# Designing a minibinder for a bacterial MIP18 family-like protein

The target is a bacterial MIP18 family-like domain-containing protein.

Target sequence: MEEKLMRALHEVLDPEYPVNVVDLGLVRGVAYDKGKARVRLTFTSLGCPCTEIIKEDIRNRLLQVEGVQEVEIEEVFEPWSAEDISPKGRLILLQLGVT

Starting binder: QQPPESIRALVDYHRRFLERFYERLLGRVNPGDPEAIRRIERQYRAFSEYLRERLEYFLRLNRLR

Backbone model:
Amino acid sequence: MEEKLMRALHEVLDPEYPVNVVDLGLVRGVAYDKGKARVRLTFTSLGCPCTEIIKEDIRNRLLQVEGVQEVEIEEVFEPWSAEDISPKGRLILLQLGVT
Amino acid sequence: QQPPESIRALVDYHRRFLERFYERLLGRVNPGDPEAIRRIERQYRAFSEYLRERLEYFLRLNRLR
């Protein structure tokens, strides 16, 4: 189940860049128990207005996964840096001329 | 080095995302409540301004010519 949740999260895009939230390094963990999906989510910066959009998009996408009845998103205070971006995410940003 | 089509693609991506964002906010509030609508419009403008500032920052860093 957790692998299926991670694959689904690869379809959730960041509002600023067309890179999914997993490849940006925002997802710090997933768990599944008795119909409940739990996602640990970090922040790229303080005060970003994107956070609620990302949480809503994650909920909507995971509720479409067979066996998921509810979604809980925990915001974690784990530092994020550009080094958390996956090689695939870096390539997408490079092709856009971002980095 | 120069990303004019990439920048246009990113501008278009932001526009599409902003439109979905605005529609979502409207779907969460009472449409007959003008103060709720004004709050949504302020949130939309704040998010739009944030994205514009981010794009302008990238334009300064990437436009060497």

All structures and binding outcomes here are computed predictions, not measurements.

## 1. Y13T+F17M

In the starting design, the first parent, binder Tyr13 hydrogen-bonds to the target backbone at Asp14 and Tyr17, while binder Phe17 rests against target Pro15 and Ile53. With both replaced, predicted binding deteriorates sharply. No reliable complex emerges, perhaps because threonine and methionine cannot cover the same surface as two rings.

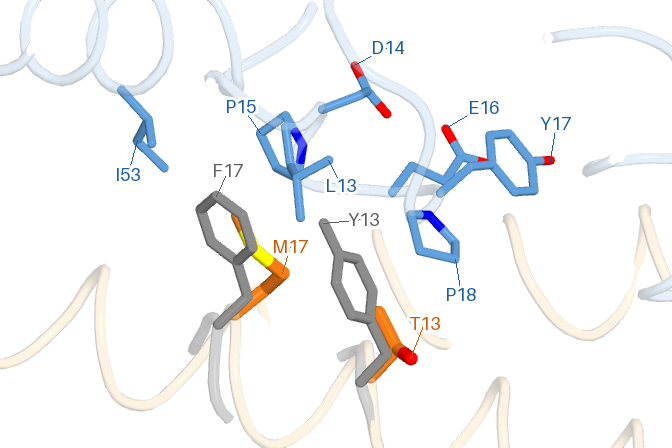
Y13T+F17M overlaid on the parent's pose, with old side chains gray, new ones orange, and target residues, including Pro15, Tyr17 and Ile53, blue. These views use one predicted model apiece and draw its polar contacts as dashes; some don't hold up in repeat predictions, and the text doesn't count them.

## 2. R28L+R54S

Binder Arg28 and Arg54 form salt bridges with target Glu56 and Glu16, respectively. The substitutions are estimated to diminish binding greatly. The binder's placement becomes uncertain, and the effects of lost charge and lost packing cannot be separated.

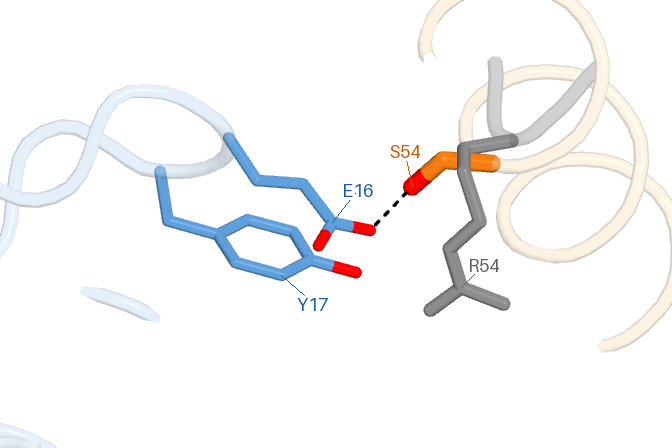
R54S beside target Glu16 and Tyr17.

## 3. R28P+L51K

Binder Arg28 pairs with target Glu56, and binder Leu51 lies against target Glu16. Relative to the parent, the modelled association is much weaker, with no dependable bound arrangement. Proline may disrupt the first helix, or lysine may fit poorly at a packing position.

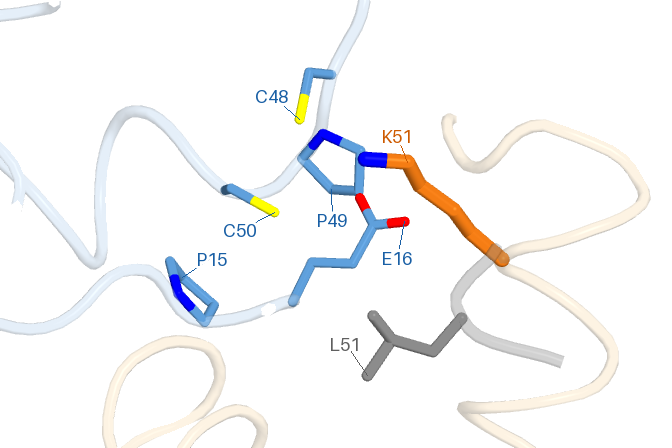
L51K overlaid on the parent's pose, near target Pro15, Glu16 and Cys48.

## 4. F21W+Y50D

Binder Phe21 touches target Ile53, while binder Tyr50 covers target Cys48, Pro49 and Cys50. The predicted outcome is a large loss of engagement. The new contacts are unresolved, but a short, charged aspartate plausibly makes a poor cover for that largely nonpolar patch.

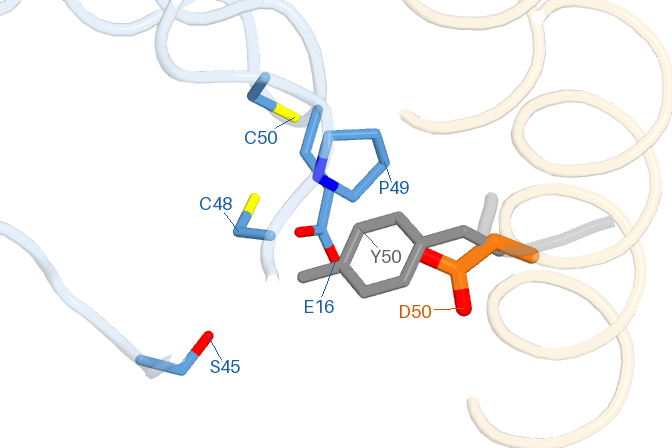
Y50D overlaid on the parent's pose, near target Cys48, Pro49 and Cys50.

## 5. Y50W+N62D

Binder Tyr50 sits on the same patch, and binder Asn62 grazes target Gly97. Predicted binding deteriorates, and the complex is poorly defined. Either the bulkier ring or the added negative charge could be responsible.

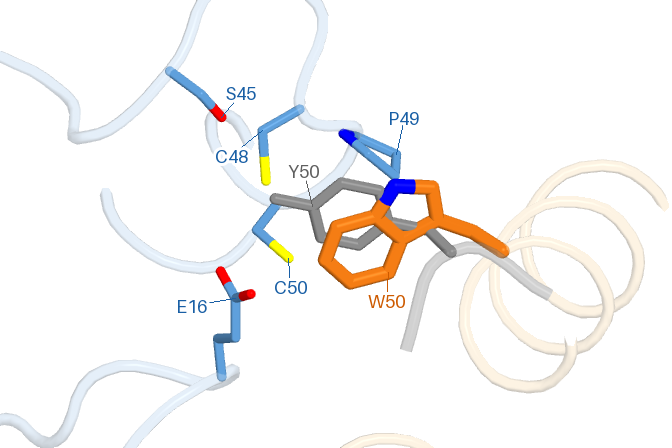
Y50W beside target Glu16, Cys48, Pro49 and Cys50.

## 6. F58H

Binder Phe58, on the second helix, contacts target Val98. Histidine is estimated to boost binding, and this variant becomes the parent. His58 keeps that contact while packing against and hydrogen-bonding to target Tyr17. A ring with polar nitrogens apparently suits this mixed surface, enough to outweigh the loss of binder Leu10's contact with target Tyr17 and binder Arg24's salt bridge to target Glu56.

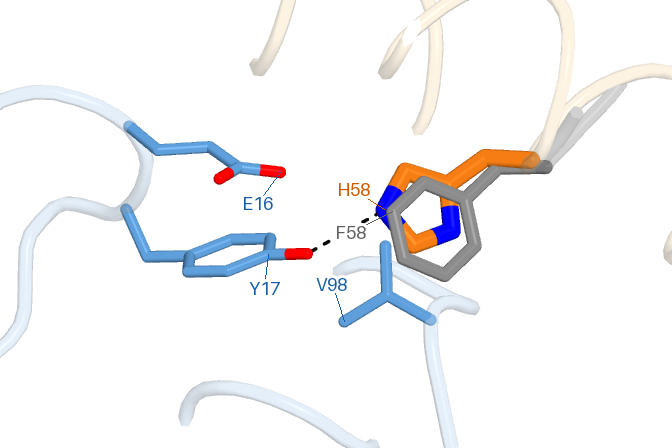
F58H beside target Tyr17 and Val98.

## 7. L51E+R65T

Binder Leu51 rests on target Glu16, and the binder's terminal Arg65 brushes target Gly97 and Thr99. The substitutions weaken the predicted association. Thr65 only skims Thr99, while Glu51 brings a negative charge close to Glu16. Repulsion probably contributes to a shift in the pose, in which binder Tyr13 and His14 lose hydrogen bonds to the target backbone, although His14 finds another.

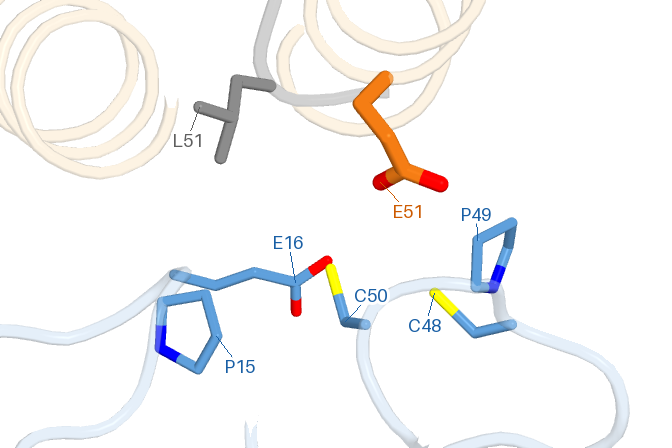
L51E beside target Pro15, Glu16 and Cys48.

## 8. L10H+R54S

Binder Leu10 lightly contacts the target's Glu16–Pro18 loop, Leu96 and Val98; binder Arg54 pairs with target Glu16 and hydrogen-bonds to target Tyr17. The computed result is a severe loss of engagement, without a trustworthy pose. Both replacements are polar and may weaken packing around this loop.

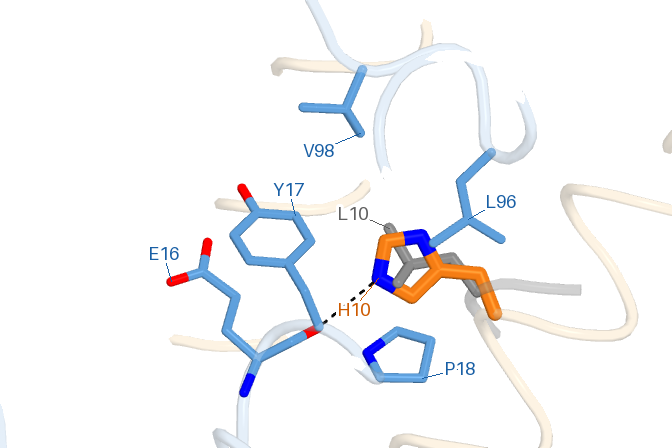
L10H beside target Tyr17, Pro18, Leu96 and Val98.

## 9. F21W+Q43R

Binder Phe21 leans on target Ile53, whereas binder Gln43 has no consistent partner. Predicted binding improves, and both substitutions carry forward. Trp21 stays on Ile53, and Arg43 forms a salt bridge with target Glu56. Binder Leu10 and Phe47 also pick up packing against target Tyr17 and Pro49, respectively. The broader ring and the complementary charge may each contribute.

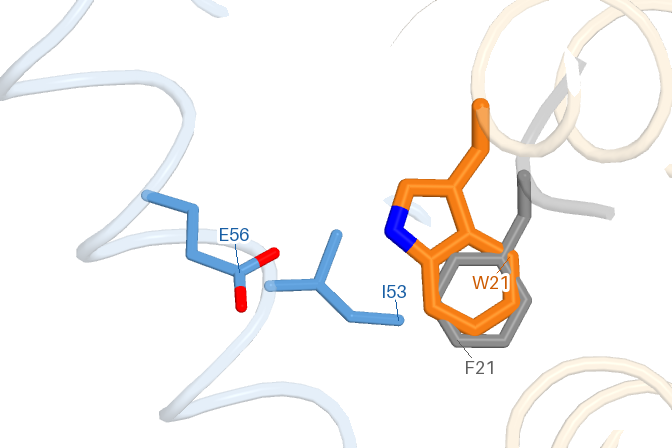
F21W beside target Ile53 and Glu56.

## 10. Q1S+W21M

Binder Gln1 makes no lasting target contact, while binder Trp21 covers target Ile53. The pair is estimated to diminish binding. Ser1 likewise has no steady partner and Met21 still reaches Ile53, but binder Phe47 loses its packing against target Pro49. A flexible chain may support this region less well than a rigid ring.

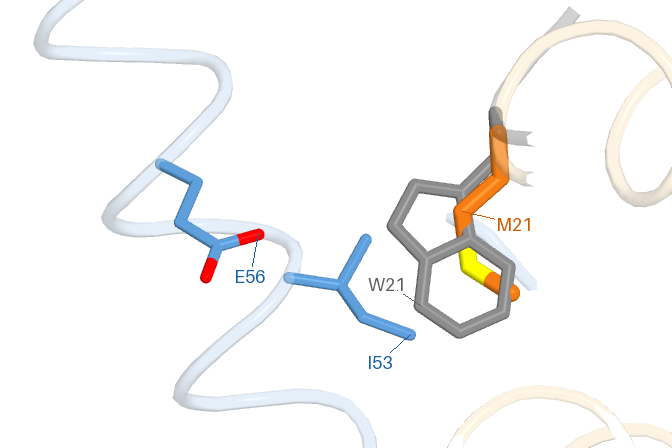
W21M beside target Ile53 and Glu56.

## 11. R54L

Binder Arg54 both packs against and pairs with target Glu16, and hydrogen-bonds to target Tyr17. Leucine leaves the predicted association about the same, so the parent is retained. Leu54 keeps only the packing, and binder Tyr50 now also lies against Glu16. The polar bonds seem dispensable, perhaps because they barely repay the cost of stripping water from arginine.

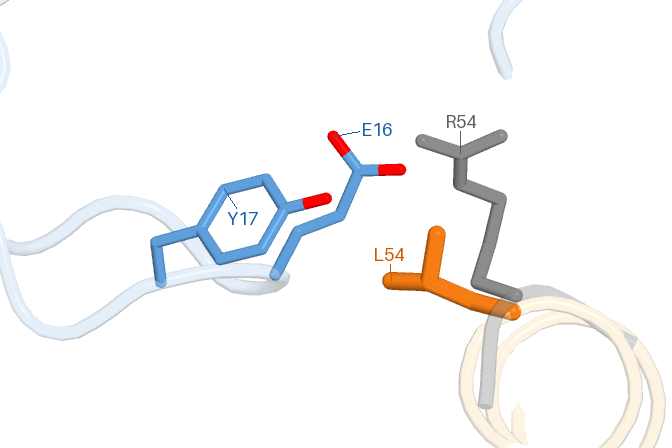
R54L beside target Glu16 and Tyr17.

## 12. W21M

Binder Trp21, over target Ile53, is now replaced alone. The predicted outcome is a large loss. Met21 maintains the local contact, but binder Leu10 and Phe47 lose their packing against target Tyr17 and Pro49, suggesting that tryptophan helps seat the wider interface. Why the penalty is milder alongside Q1S is unclear.

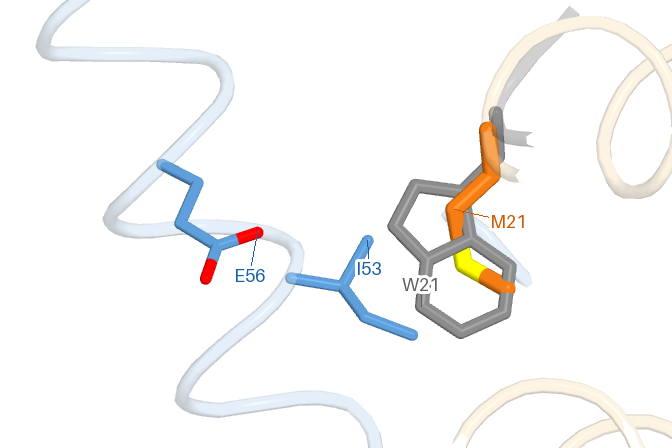
W21M with target Ile53 and Glu56.

## 13. S6G+R54L

Binder Ser6 touches target Leu96 and hydrogen-bonds to its backbone, while binder Arg54 engages target Glu16 and Tyr17. Predicted binding improves, giving a new parent. Gly6 merely grazes target Gln95 and Leu96, and binder Leu54 and Tyr50 lie against Glu16. Since R54L alone makes little difference, the gain seems to require glycine, by itself or together with leucine. The contacts do not explain why.

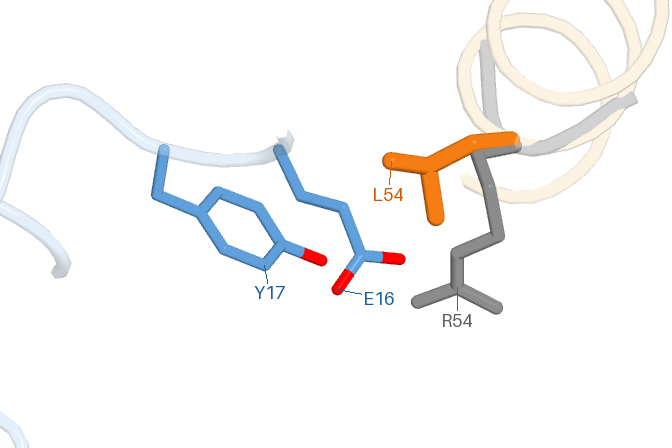
R54L with target Glu16 and Tyr17.

## 14. Y50V

Binder Tyr50 now hydrogen-bonds to target Glu16 and packs against both it and target Pro49. Valine is estimated to diminish binding greatly, leaving no credible pose. It lacks the hydroxyl and is probably too short to span the two target loops.

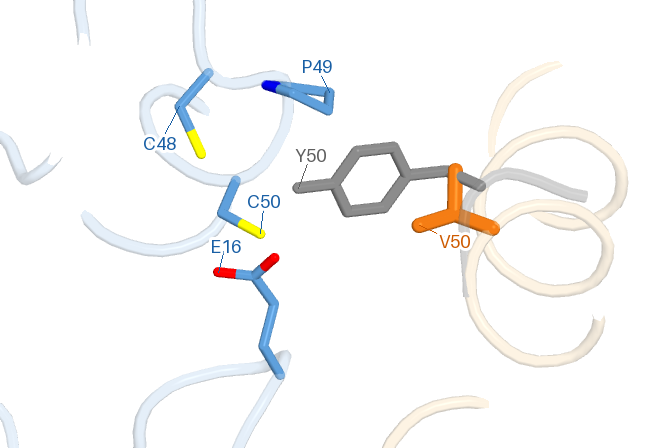
Y50V overlaid on the parent's pose, near target Glu16 and Pro49.

## 15. L54F

Binder Leu54 rests against target Glu16. Phenylalanine weakens the modelled association, even though it keeps this contact and adds one with target Tyr17. The contacts offer no explanation, though the rigid ring may fit less comfortably.

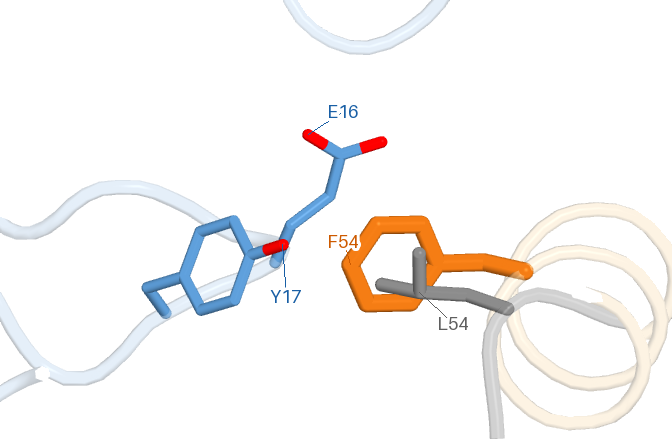
L54F beside target Glu16 and Tyr17.

## 16. F17Y+W21M

Binder Phe17 contacts target Pro15 and shares target Ile53 with binder Trp21. The computed outcome is a loss of engagement. Both replacements preserve these contacts, and the new tyrosine hydrogen-bonds to target Asp57. W21M, already unfavorable alone, could account for the decline.

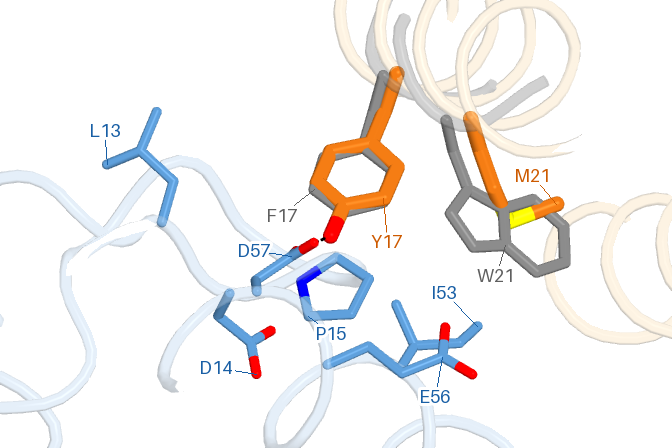
F17Y+W21M beside target Pro15, Ile53 and Asp57.

## 17. F17Y+R20T

Binder Phe17 lies on target Pro15 and Ile53, while binder Arg20 has no stable target contact. Predicted binding deteriorates. The tyrosine again keeps the packing and bonds to target Asp57, Thr20 finds no partner, and binder Leu54 gains contact with target Tyr17. Burying a hydroxyl may cost more than its bond returns, or removing arginine may reduce attraction to the acidic target.

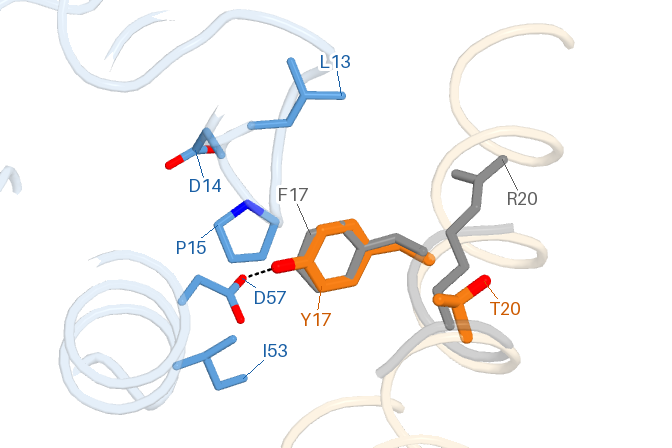
F17Y+R20T with target Pro15, Ile53 and Asp57.

## 18. W21M+Y50H

Binder Trp21 covers target Ile53, and binder Tyr50 spans target Glu16 and Pro49. The substitutions are estimated to diminish binding, so the parent stands. Met21 still touches Ile53, and binder Leu54 gains contact with target Tyr17. His50 keeps the hydrogen bond and packing with Glu16 but no longer rests on Pro49. Smaller side chains at either position could explain the loss.

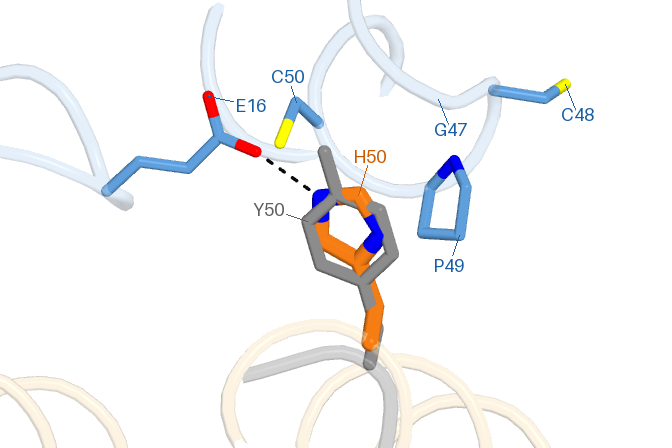
Y50H beside target Glu16 and Pro49.

## The resulting design

Variant 13 is the best overall. It carries S6G+F21W+Q43R+R54L+F58H, has a confidently modelled interface, and is predicted to bind far better than the starting design.

Final binder: QQPPEGIRALVDYHRRFLERWYERLLGRVNPGDPEAIRRIERRYRAFSEYLRELLEYHLRLNRLR

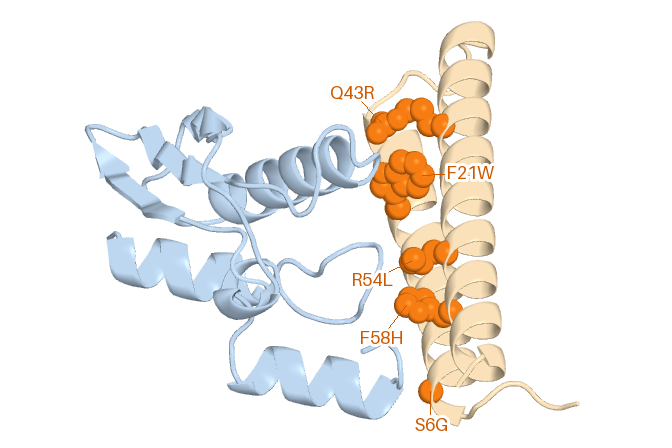
The final complex, with the target pale blue, the binder pale orange and side chains that differ from the start as orange spheres.

## What the target wants

The predictions favor aromatic side chains over the target's nonpolar patches: binder Phe17 and Phe47 on target Pro15 and Ile53, binder Trp21 on Ile53, and binder Tyr50 reaching from target Pro49 to Glu16. Single substitutions support Trp21 and Tyr50 most directly.

Along the target's Asp14–Pro18 loop, they favor rings that also hydrogen-bond, namely binder Tyr13, His14 and His58, accompanied by leucines at binder positions 10, 51 and 54. Target Glu16 needs no salt bridge from position 54, while the acidic helix bearing target Glu56 and Asp57 is met by binder Arg43 and Arg24. Glycine is favored at binder position 6, at least alongside Leu54.

On the binder, the predictions disfavor methionine at 21, valine at 50 and phenylalanine at 54. Paired substitutions argue more tentatively against charge at 51, serine at 54 and replacing Tyr13, Phe17 or Arg28. An extra contact or hydrogen bond does not by itself ensure better predicted binding.